The target is a tRNA (guanosine(18)-2'-O)-methyltransferase from Candidatus Dojkabacteria, or possibly one domain of it. Its site spans several helices and neighboring loops, mixing nonpolar patches with charged side chains.

Target sequence: MSQRKVIVILEDIRSALNVGAMFRTADGAGVTELVLAGITPYPPHNRIPKTALGAVEHVSWKHYRDKREALDYVTQDQGLPLIAVETGDNAIYHTEYEYPEEVALIFGNEIGGVSDEALHRAQARVMIPMLGFKESLNVATSFGIIVYEIARQHAAYHSGKA

The binder is a helical minibinder of 85 residues, starting from: QEEREYLETDAEHLQSFIEEQKEYLQELKEYLEQVQEEEEEEEEEEREGKREEEEELEEMIEEIEEDLEYLEEIYRQAKEYLEAQ

Modelled complex:
């Protein structure tokens, strides 16, 4: 029987409200741990919404001011494959990538995206196809779509989750 | 043809996320009302101006609403595609 492990790095997220939203979504999607890196706000930051702070008690998290330490934590200490969520010519649509049961993802800055260092360390890059006229999604929305896709893929195993 | 394949696979996870986000949106709106009520009790002159926290909450709610409107449209398109099979 195997258990899934999904660790997500939030790299240089500017908005505490986005972080709060991602905590709530992480709880709902069964994300194992959030790694808050660089300038990303972290509990008990006063701008994180009260309802999201309730989710903070149910989702494990770590903070690394040095972004390289966050990358080392997931790729070396935890030994996880790293997938970057970022657009680009080489990006795979998020539903076409097969996520291992133990995996790390990284989401980047609302304006600048995922750092070059993280992109170099990632095994793959995934993106959400924009099928309508809208050009981009809020990072917390993108986070939710990705982690719920991962949860959907992992639930198909029925491997003892119950 | 490739677009059709993507629509088939995008619907299931979108439904789960959209349902969760609608609940979150409602909770954020309730929290915003609490923040606004607290400001009214403090001082009336300051109520007419927006606070930094209140403004950020309103912007977040608007972004979520816009994203949800988009995702619901994509979800409707995916359902119509599947039903046409």
């Amino acid at each position: 029987m195997s258990q899934r492990k999904v660790i997500v790095i939030l790299e240089d997220i500017r908005s505490a409200l986005n972080v709060g939203a991602m905590f709530r979504t992480a709880d709902g999607a069964g994300v194992t741990e959030l790694v808050l890196a660089g300038i990303t706000p972290y509990p008990p930051h006063n701008r994180i919404p009260k309802t999201a702070l309730g989710a903070v008690e149910h989702v494990s998290w770590k903070h690394y001011r040095d972004k390289r330490e966050a990358l080392d934590y997931v790729t070396q200490d935890q030994g996880l494959p790293l997938i970057a969520v970022e657009t680009g010519d080489n990006a795979i649509y998020h539903t076409e990538y097969e996520y291992p049961e133990e995996v790390a993802l990284i989401f980047g800055n609302e304006i600048g995206g995922v750092s070059d260092e993280a992109l170099h360390r990632a095994q793959a890059r995934v993106m959400i196809p924009m099928l309508g006229f809208k050009e981009s999604l809020n990072v917390a929305t993108s986070f939710g779509i990705i982690v719920y896709e991962i949860a959907r893929q992992h639930a198909a195993y029925h491997s003892g989750k119950a | 043809q490739e677009e059709r394949e993507y629509l088939e696979t995008d619907a299931e996870h979108l439904q789960s996320f959209i349902e969760e986000q609608k609940e979150y949106l409602q909770e954020l709106k309730e929290y915003l009302e609490q923040v606004q009520e607290e400001e009214e009790e403090e001082e009336e002159e300051e109520r007419e101006g927006k606070r930094e926290e209140e403004e950020e909450l309103e912007e977040m709610i608007e972004e979520i609403e816009e994203d949800l409107e988009y995702l619901e449209e994509i979800y409707r398109q995916a359902k119509e595609y599947l039903e046409a099979q």

All structures and outcomes here come from computation, and none has been measured. Substitutions always refer to the binder and are made on the running best, initially the starting design.

Design 1 combines E12D, E20V and Y24W in the first helix. Binder E12 and E20 form salt bridges with target R152 and R24 respectively, while Y24 rests against target A21 and R24. Is this variant worth synthesizing for tighter binding?

Result: No, it is predicted to bind worse. No reliable binding arrangement emerges. Disrupted charge pairs or the bulky tryptophan could be responsible, but their effects cannot be separated.

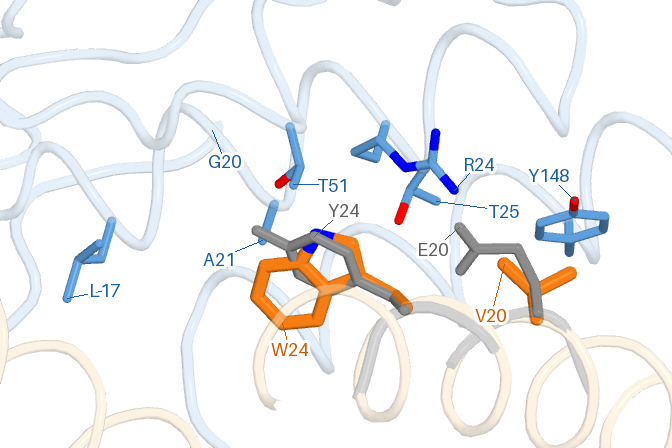
Y24W and E20V near target A21, R24 and Y148, with old side chains gray, new ones orange and target residues blue. Each close-up shows one of several predicted models, with close polar atoms joined by dashes; the text follows the consensus of the predictions, so the two can differ.

Design 2 makes H13Y, Y24M and Y70W. Binder H13 hydrogen-bonds to target H94 and touches I145, Y148 and E149; binder Y24 meets target A21 and R24. On the second helix, Y70 lies against target M130, K134 and L137 and hydrogen-bonds to the L131 backbone. What is the predicted effect on binding?

Result: Positive. This becomes the running best. Y13 now contacts target Y148, A151 and R152, while M24 and W70 keep their predecessors' packing partners, without the backbone bond. Larger rings may cover the surface better, though no single substitution can take the credit.

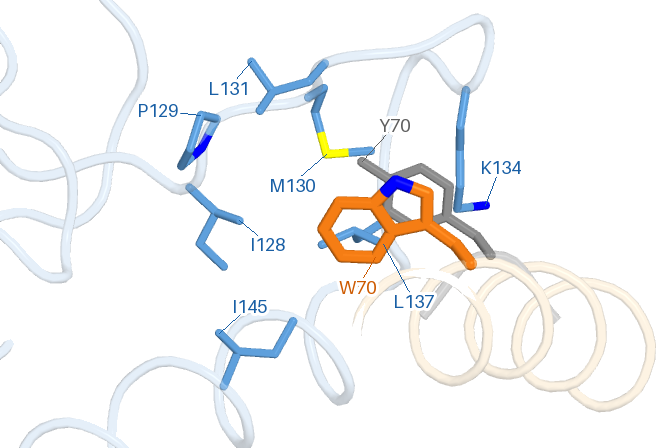
Y70W beside target M130, L131, K134 and L137.

Design 3 pairs F17N with D67F. Binder F17 nestles among target T25, T141, G144, I145 and Y148. Binder D67 forms a salt bridge with target K134 and hydrogen-bonds to T141 and the N138 backbone. Is stronger binding predicted?

Result: No, it appears far weaker, and the binder cannot be placed reliably. A polar group in a largely nonpolar patch and a ring in a polar network are both plausible causes.

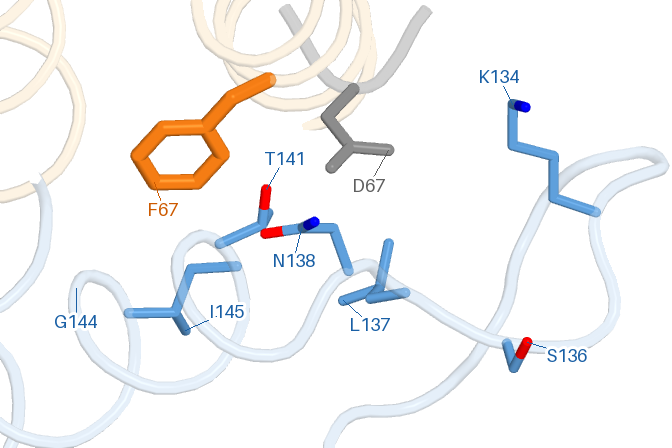
D67F near target K134, N138 and T141.

Design 4 carries T9N, E53H and E66K. Binder T9 touches target R152, E53 pairs with target R47, and E66 grazes target K134. Would making it be worthwhile for tighter binding?

Result: Probably not; predicted binding looks unchanged, and design 2 remains the running best. N9 and K66 keep similar contacts, while H53 loses the salt bridge but lies against target L17 and R47. These positions may be tolerant, or the effects may cancel.

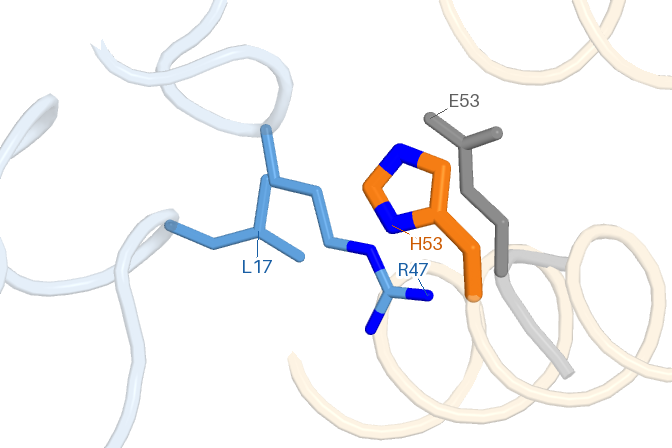
E53H beside target L17 and R47.

Design 5 introduces L28K, Y31R and E66L. Binder L28 rests on target T51, Y31 on target K50, and E66 brushes target K134. How is binding expected to change?

Result: The effect is strongly negative, with no dependable complex predicted. New positive charges near target K50 may be repelled, although the three substitutions are not tested separately.

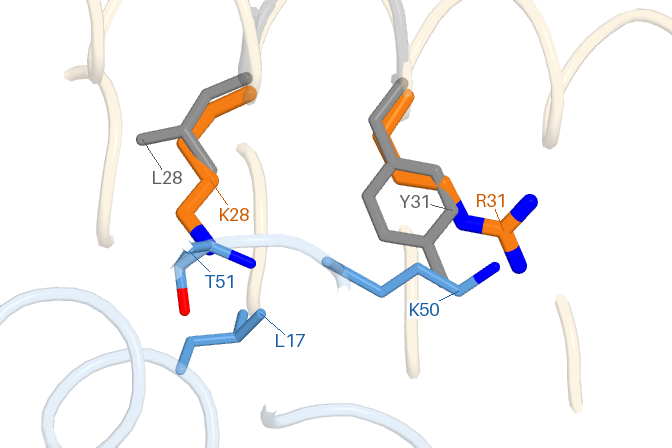
L28K and Y31R, overlaid on the earlier pose, near target L17, K50 and T51.

Design 6 makes L28F, E66R and D67E. Binder L28 contacts target T51, E66 just reaches target K134, and D67 links target K134, N138 and T141. Is this variant predicted to bind more strongly?

Result: No, it appears to bind far more weakly, and its placement is uncertain. Glutamate keeps the charge at position 67 but may be too long for the hydrogen bonds there; either accompanying substitution could also hurt.

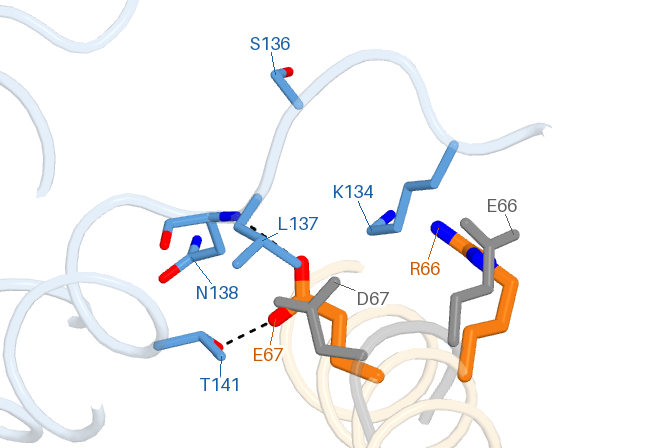
D67E and E66R near target K134, N138 and T141.

Design 7 reverses a charge with E40K, at a first-helix position that makes no consistent target contact. Is it worth synthesizing to improve binding?

Result: No, binding is expected to be worse. K40 also lacks a steady partner, and binder D67 loses its packing against target K134. These contacts do not explain the decline.

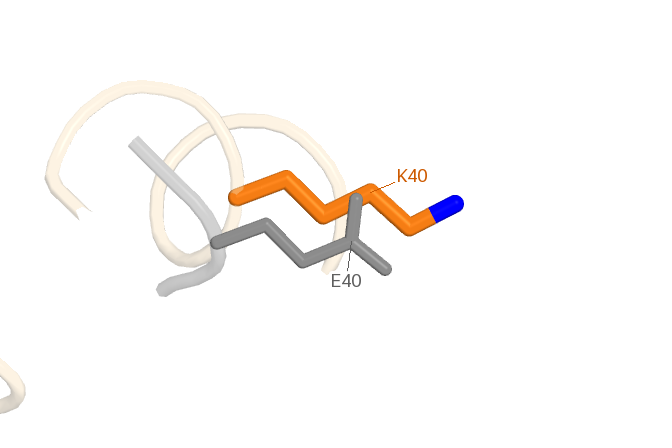
E40K, with no target residue close enough to draw.

Design 8 combines Y6K, L57I and D67N. Binder Y6 lies against target R152, L57 against target L17, and D67 bonds with target K134, N138 and T141. What is the computed effect on binding?

Result: Strongly negative. The binder finds no convincing position. Removing the negative charge facing target K134 and adding a positive one near target R152 could both contribute.

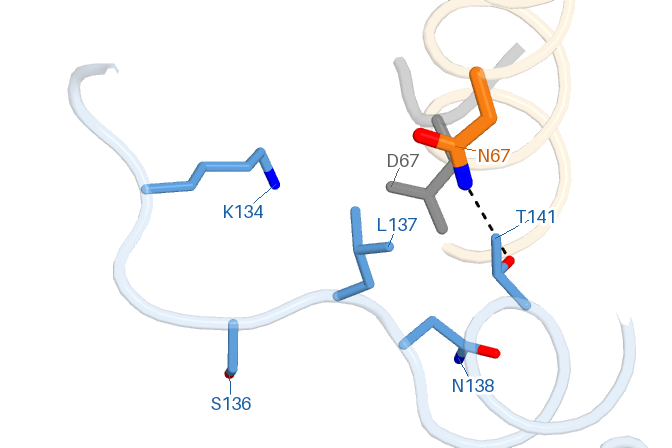
D67N beside target K134, L137, N138 and T141.

Design 9 makes D10E alone. Binder D10, early in the first helix, sits close to the similarly charged target E149. Is tighter binding predicted?

Result: Yes, it appears to bind more strongly and becomes the running best. E10 lightly touches target T95 and R152. Its extra methylene probably lets the carboxylate move away from target E149, easing repulsion without changing the charge.

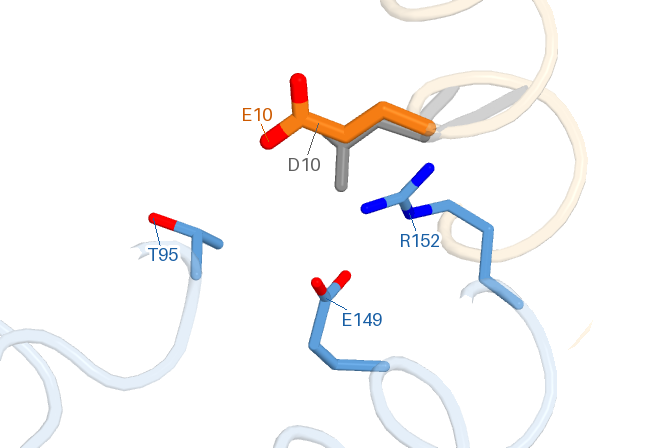
D10E near target T95, E149 and R152.

Design 10 brings together E23N, E63D and D67M. Binder E23 skims target R24, E63 hydrogen-bonds to target N138, and D67 holds target K134, N138 and T141. Does it merit synthesis if tighter binding is the goal?

Result: No, predicted binding is far worse. The binder shifts, N23 has no steady partner, and D63 scarcely reaches target N138. M67 touches target T141 and I145, but this packing probably cannot replace the lost polar bonds.

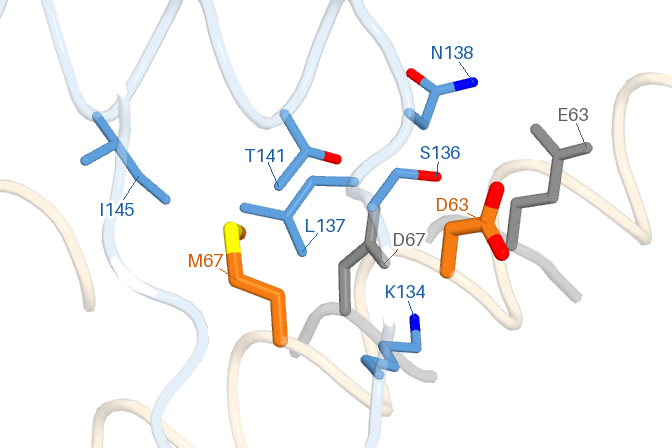
D67M and E63D near target K134, N138, T141 and I145.

Design 11 makes Y13D, replacing a ring that lies against target Y148, A151 and R152. What effect on binding is expected?

Result: Strongly negative, with no trustworthy bound arrangement. Although aspartate could in principle pair with target R152, this patch seems to need the broad surface of a ring.

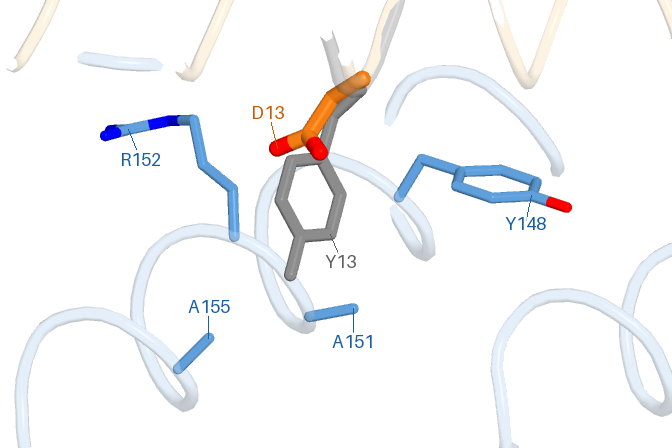
Y13D, overlaid on the earlier pose, near target Y148, A151 and R152.

Design 12 makes F17Q, where the binder's phenylalanine sits among target T25, T141, G144, I145 and Y148. Is it predicted to bind more strongly?

Result: No, it appears much weaker, and no clear placement emerges. Target G144 has no side chain, which likely leaves a hollow suited to a flat, nonpolar ring. An amide would fill it poorly, consistent with F17N in design 3.

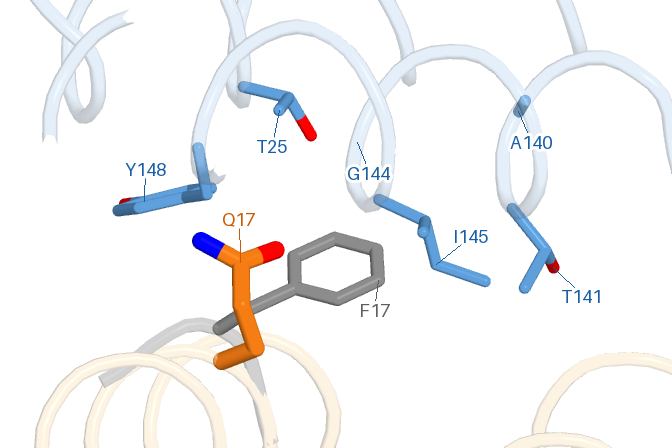
F17Q, overlaid on the earlier pose, near target T141, G144, I145 and Y148.

Design 13 tests D67N alone. Binder D67 pairs with target K134, touches L137, and hydrogen-bonds to T141 and the N138 backbone. Is this one worth making for tighter binding?

Result: No, it is predicted to bind far worse. N67 keeps only its contacts with target T141, and binder W70 loses contact with target K134. Asparagine is nearly the same size as aspartate, so the charge and hydrogen-bond acceptors of the carboxylate probably matter most.

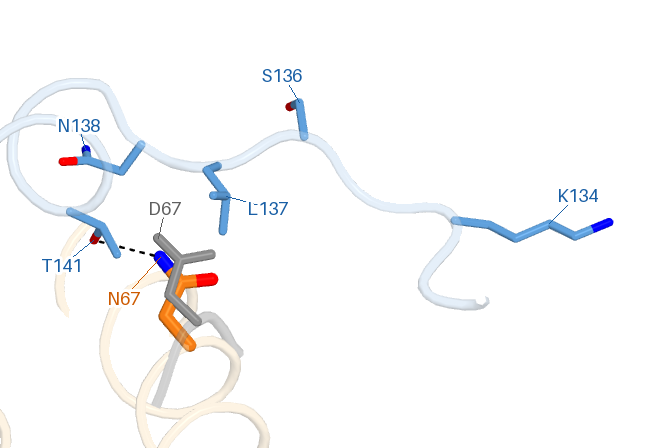
D67N with target K134, S136, N138 and T141.

Design 14 shortens two second-helix side chains through L57V and M60V. Both originals rest on target L17. What is the modelled effect on binding?

Result: Negative. V60 still contacts target L17, but V57 hardly reaches it, and binder T9 and E27 lose polar bonds elsewhere. Valine may cover this patch less well, and it is also less favorable in a helix.

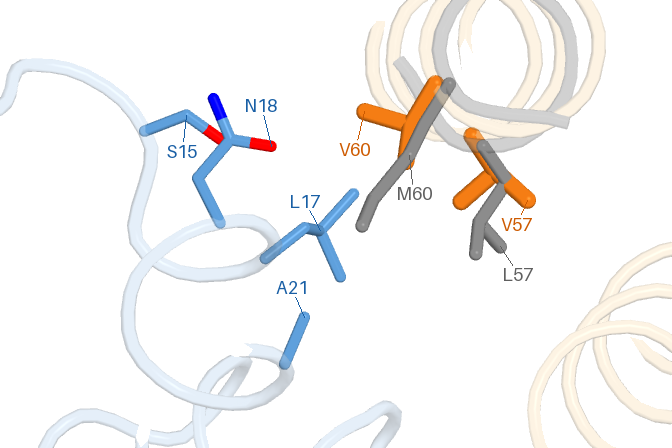
M60V and L57V near target L17, N18 and A21.

Design 15 makes L28I, exchanging the first-helix leucine against target T51 for its isomer. Is stronger binding expected?

Result: No, it appears to bind far more weakly. I28 still touches target T51, so the contacts leave the drop unexplained. Branching closer to the backbone may disturb the helix or its fit.

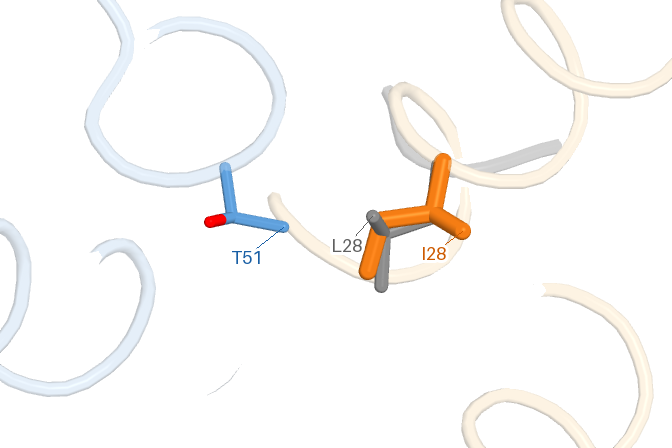
L28I beside target T51.

Design 16 pairs E10D with E66K. Binder E10 brushes target T95 and R152, and E66 grazes target K134. Should it be synthesized in pursuit of tighter binding?

Result: No, the prediction is for worse binding. D10 again approaches target E149, K66 remains peripheral, and binder L28 and Y31 lose their packing. Renewed repulsion is a likely contributor, mirroring design 9.

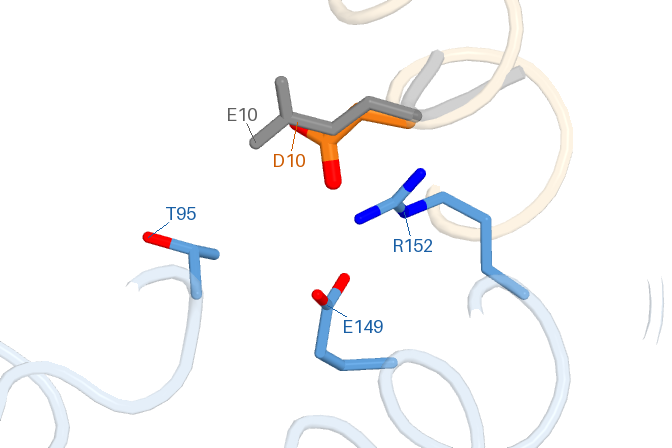
E10D near target T95, E149 and R152.

Design 17 combines E20L and M60F, one on each helix. Binder E20 now hydrogen-bonds to the side chain and backbone of target T25, while M60 rests on target L17. What is the predicted effect on binding?

Result: Positive. This becomes the running best. L20 lies against target R24 and T25, and F60 spans target L17, N18 and T51. Binder M24 and L28 gain contacts with target L53 and K50 respectively, and binder E5 pairs with target K161. Broader packing seems to outweigh the lost polar bonds, though neither substitution is isolated.

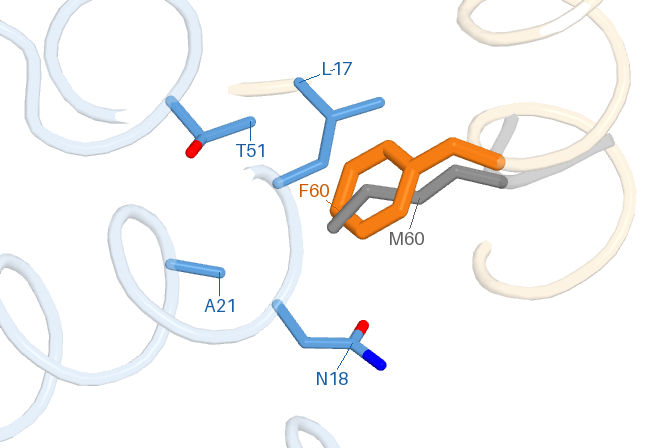
M60F among target L17, N18, A21 and T51.

Design 17 is the overall best, predicted to bind far better than the start. It carries D10E, H13Y, E20L, Y24M, M60F and Y70W.

Final sequence: QEEREYLETEAEYLQSFIELQKEMLQELKEYLEQVQEEEEEEEEEEREGKREEEEELEEFIEEIEEDLEWLEEIYRQAKEYLEAQ

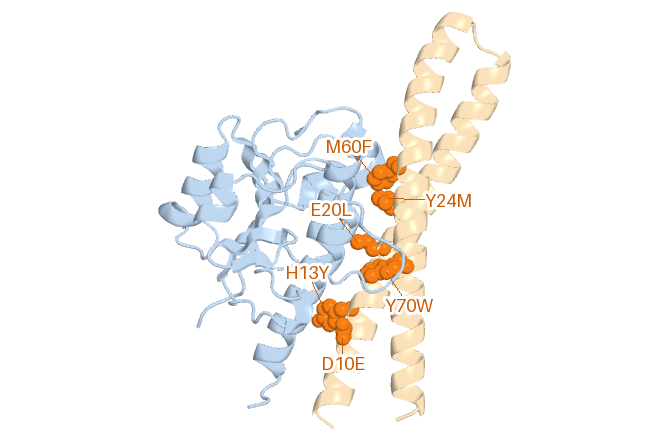
The final complex, with the target pale blue, the binder pale orange and side chains that differ from the start as orange spheres.

For this target, the predictions favor aromatic rings at binder positions 13 and 17, lying along the target helix that runs through T141 and R152. They also favor aspartate at 67, joining target K134, N138 and T141, and leucine at 28, against target T51. At position 10, glutamate does better than aspartate, probably by keeping clear of target E149.

Substantial nonpolar side chains complete the predicted interface: binder L20 and M24 near target R24, L57 and F60 over target L17, and W70 on the target loop around M130. Their support comes only from combined substitutions.

The predictions argue against trading the rings at 13 and 17 for small or flexible polar groups, replacing D67, or shrinking positions 57 and 60 together. They also caution against assuming that a similar side chain or a distant position is safe, as D67N, L28I and E40K illustrate.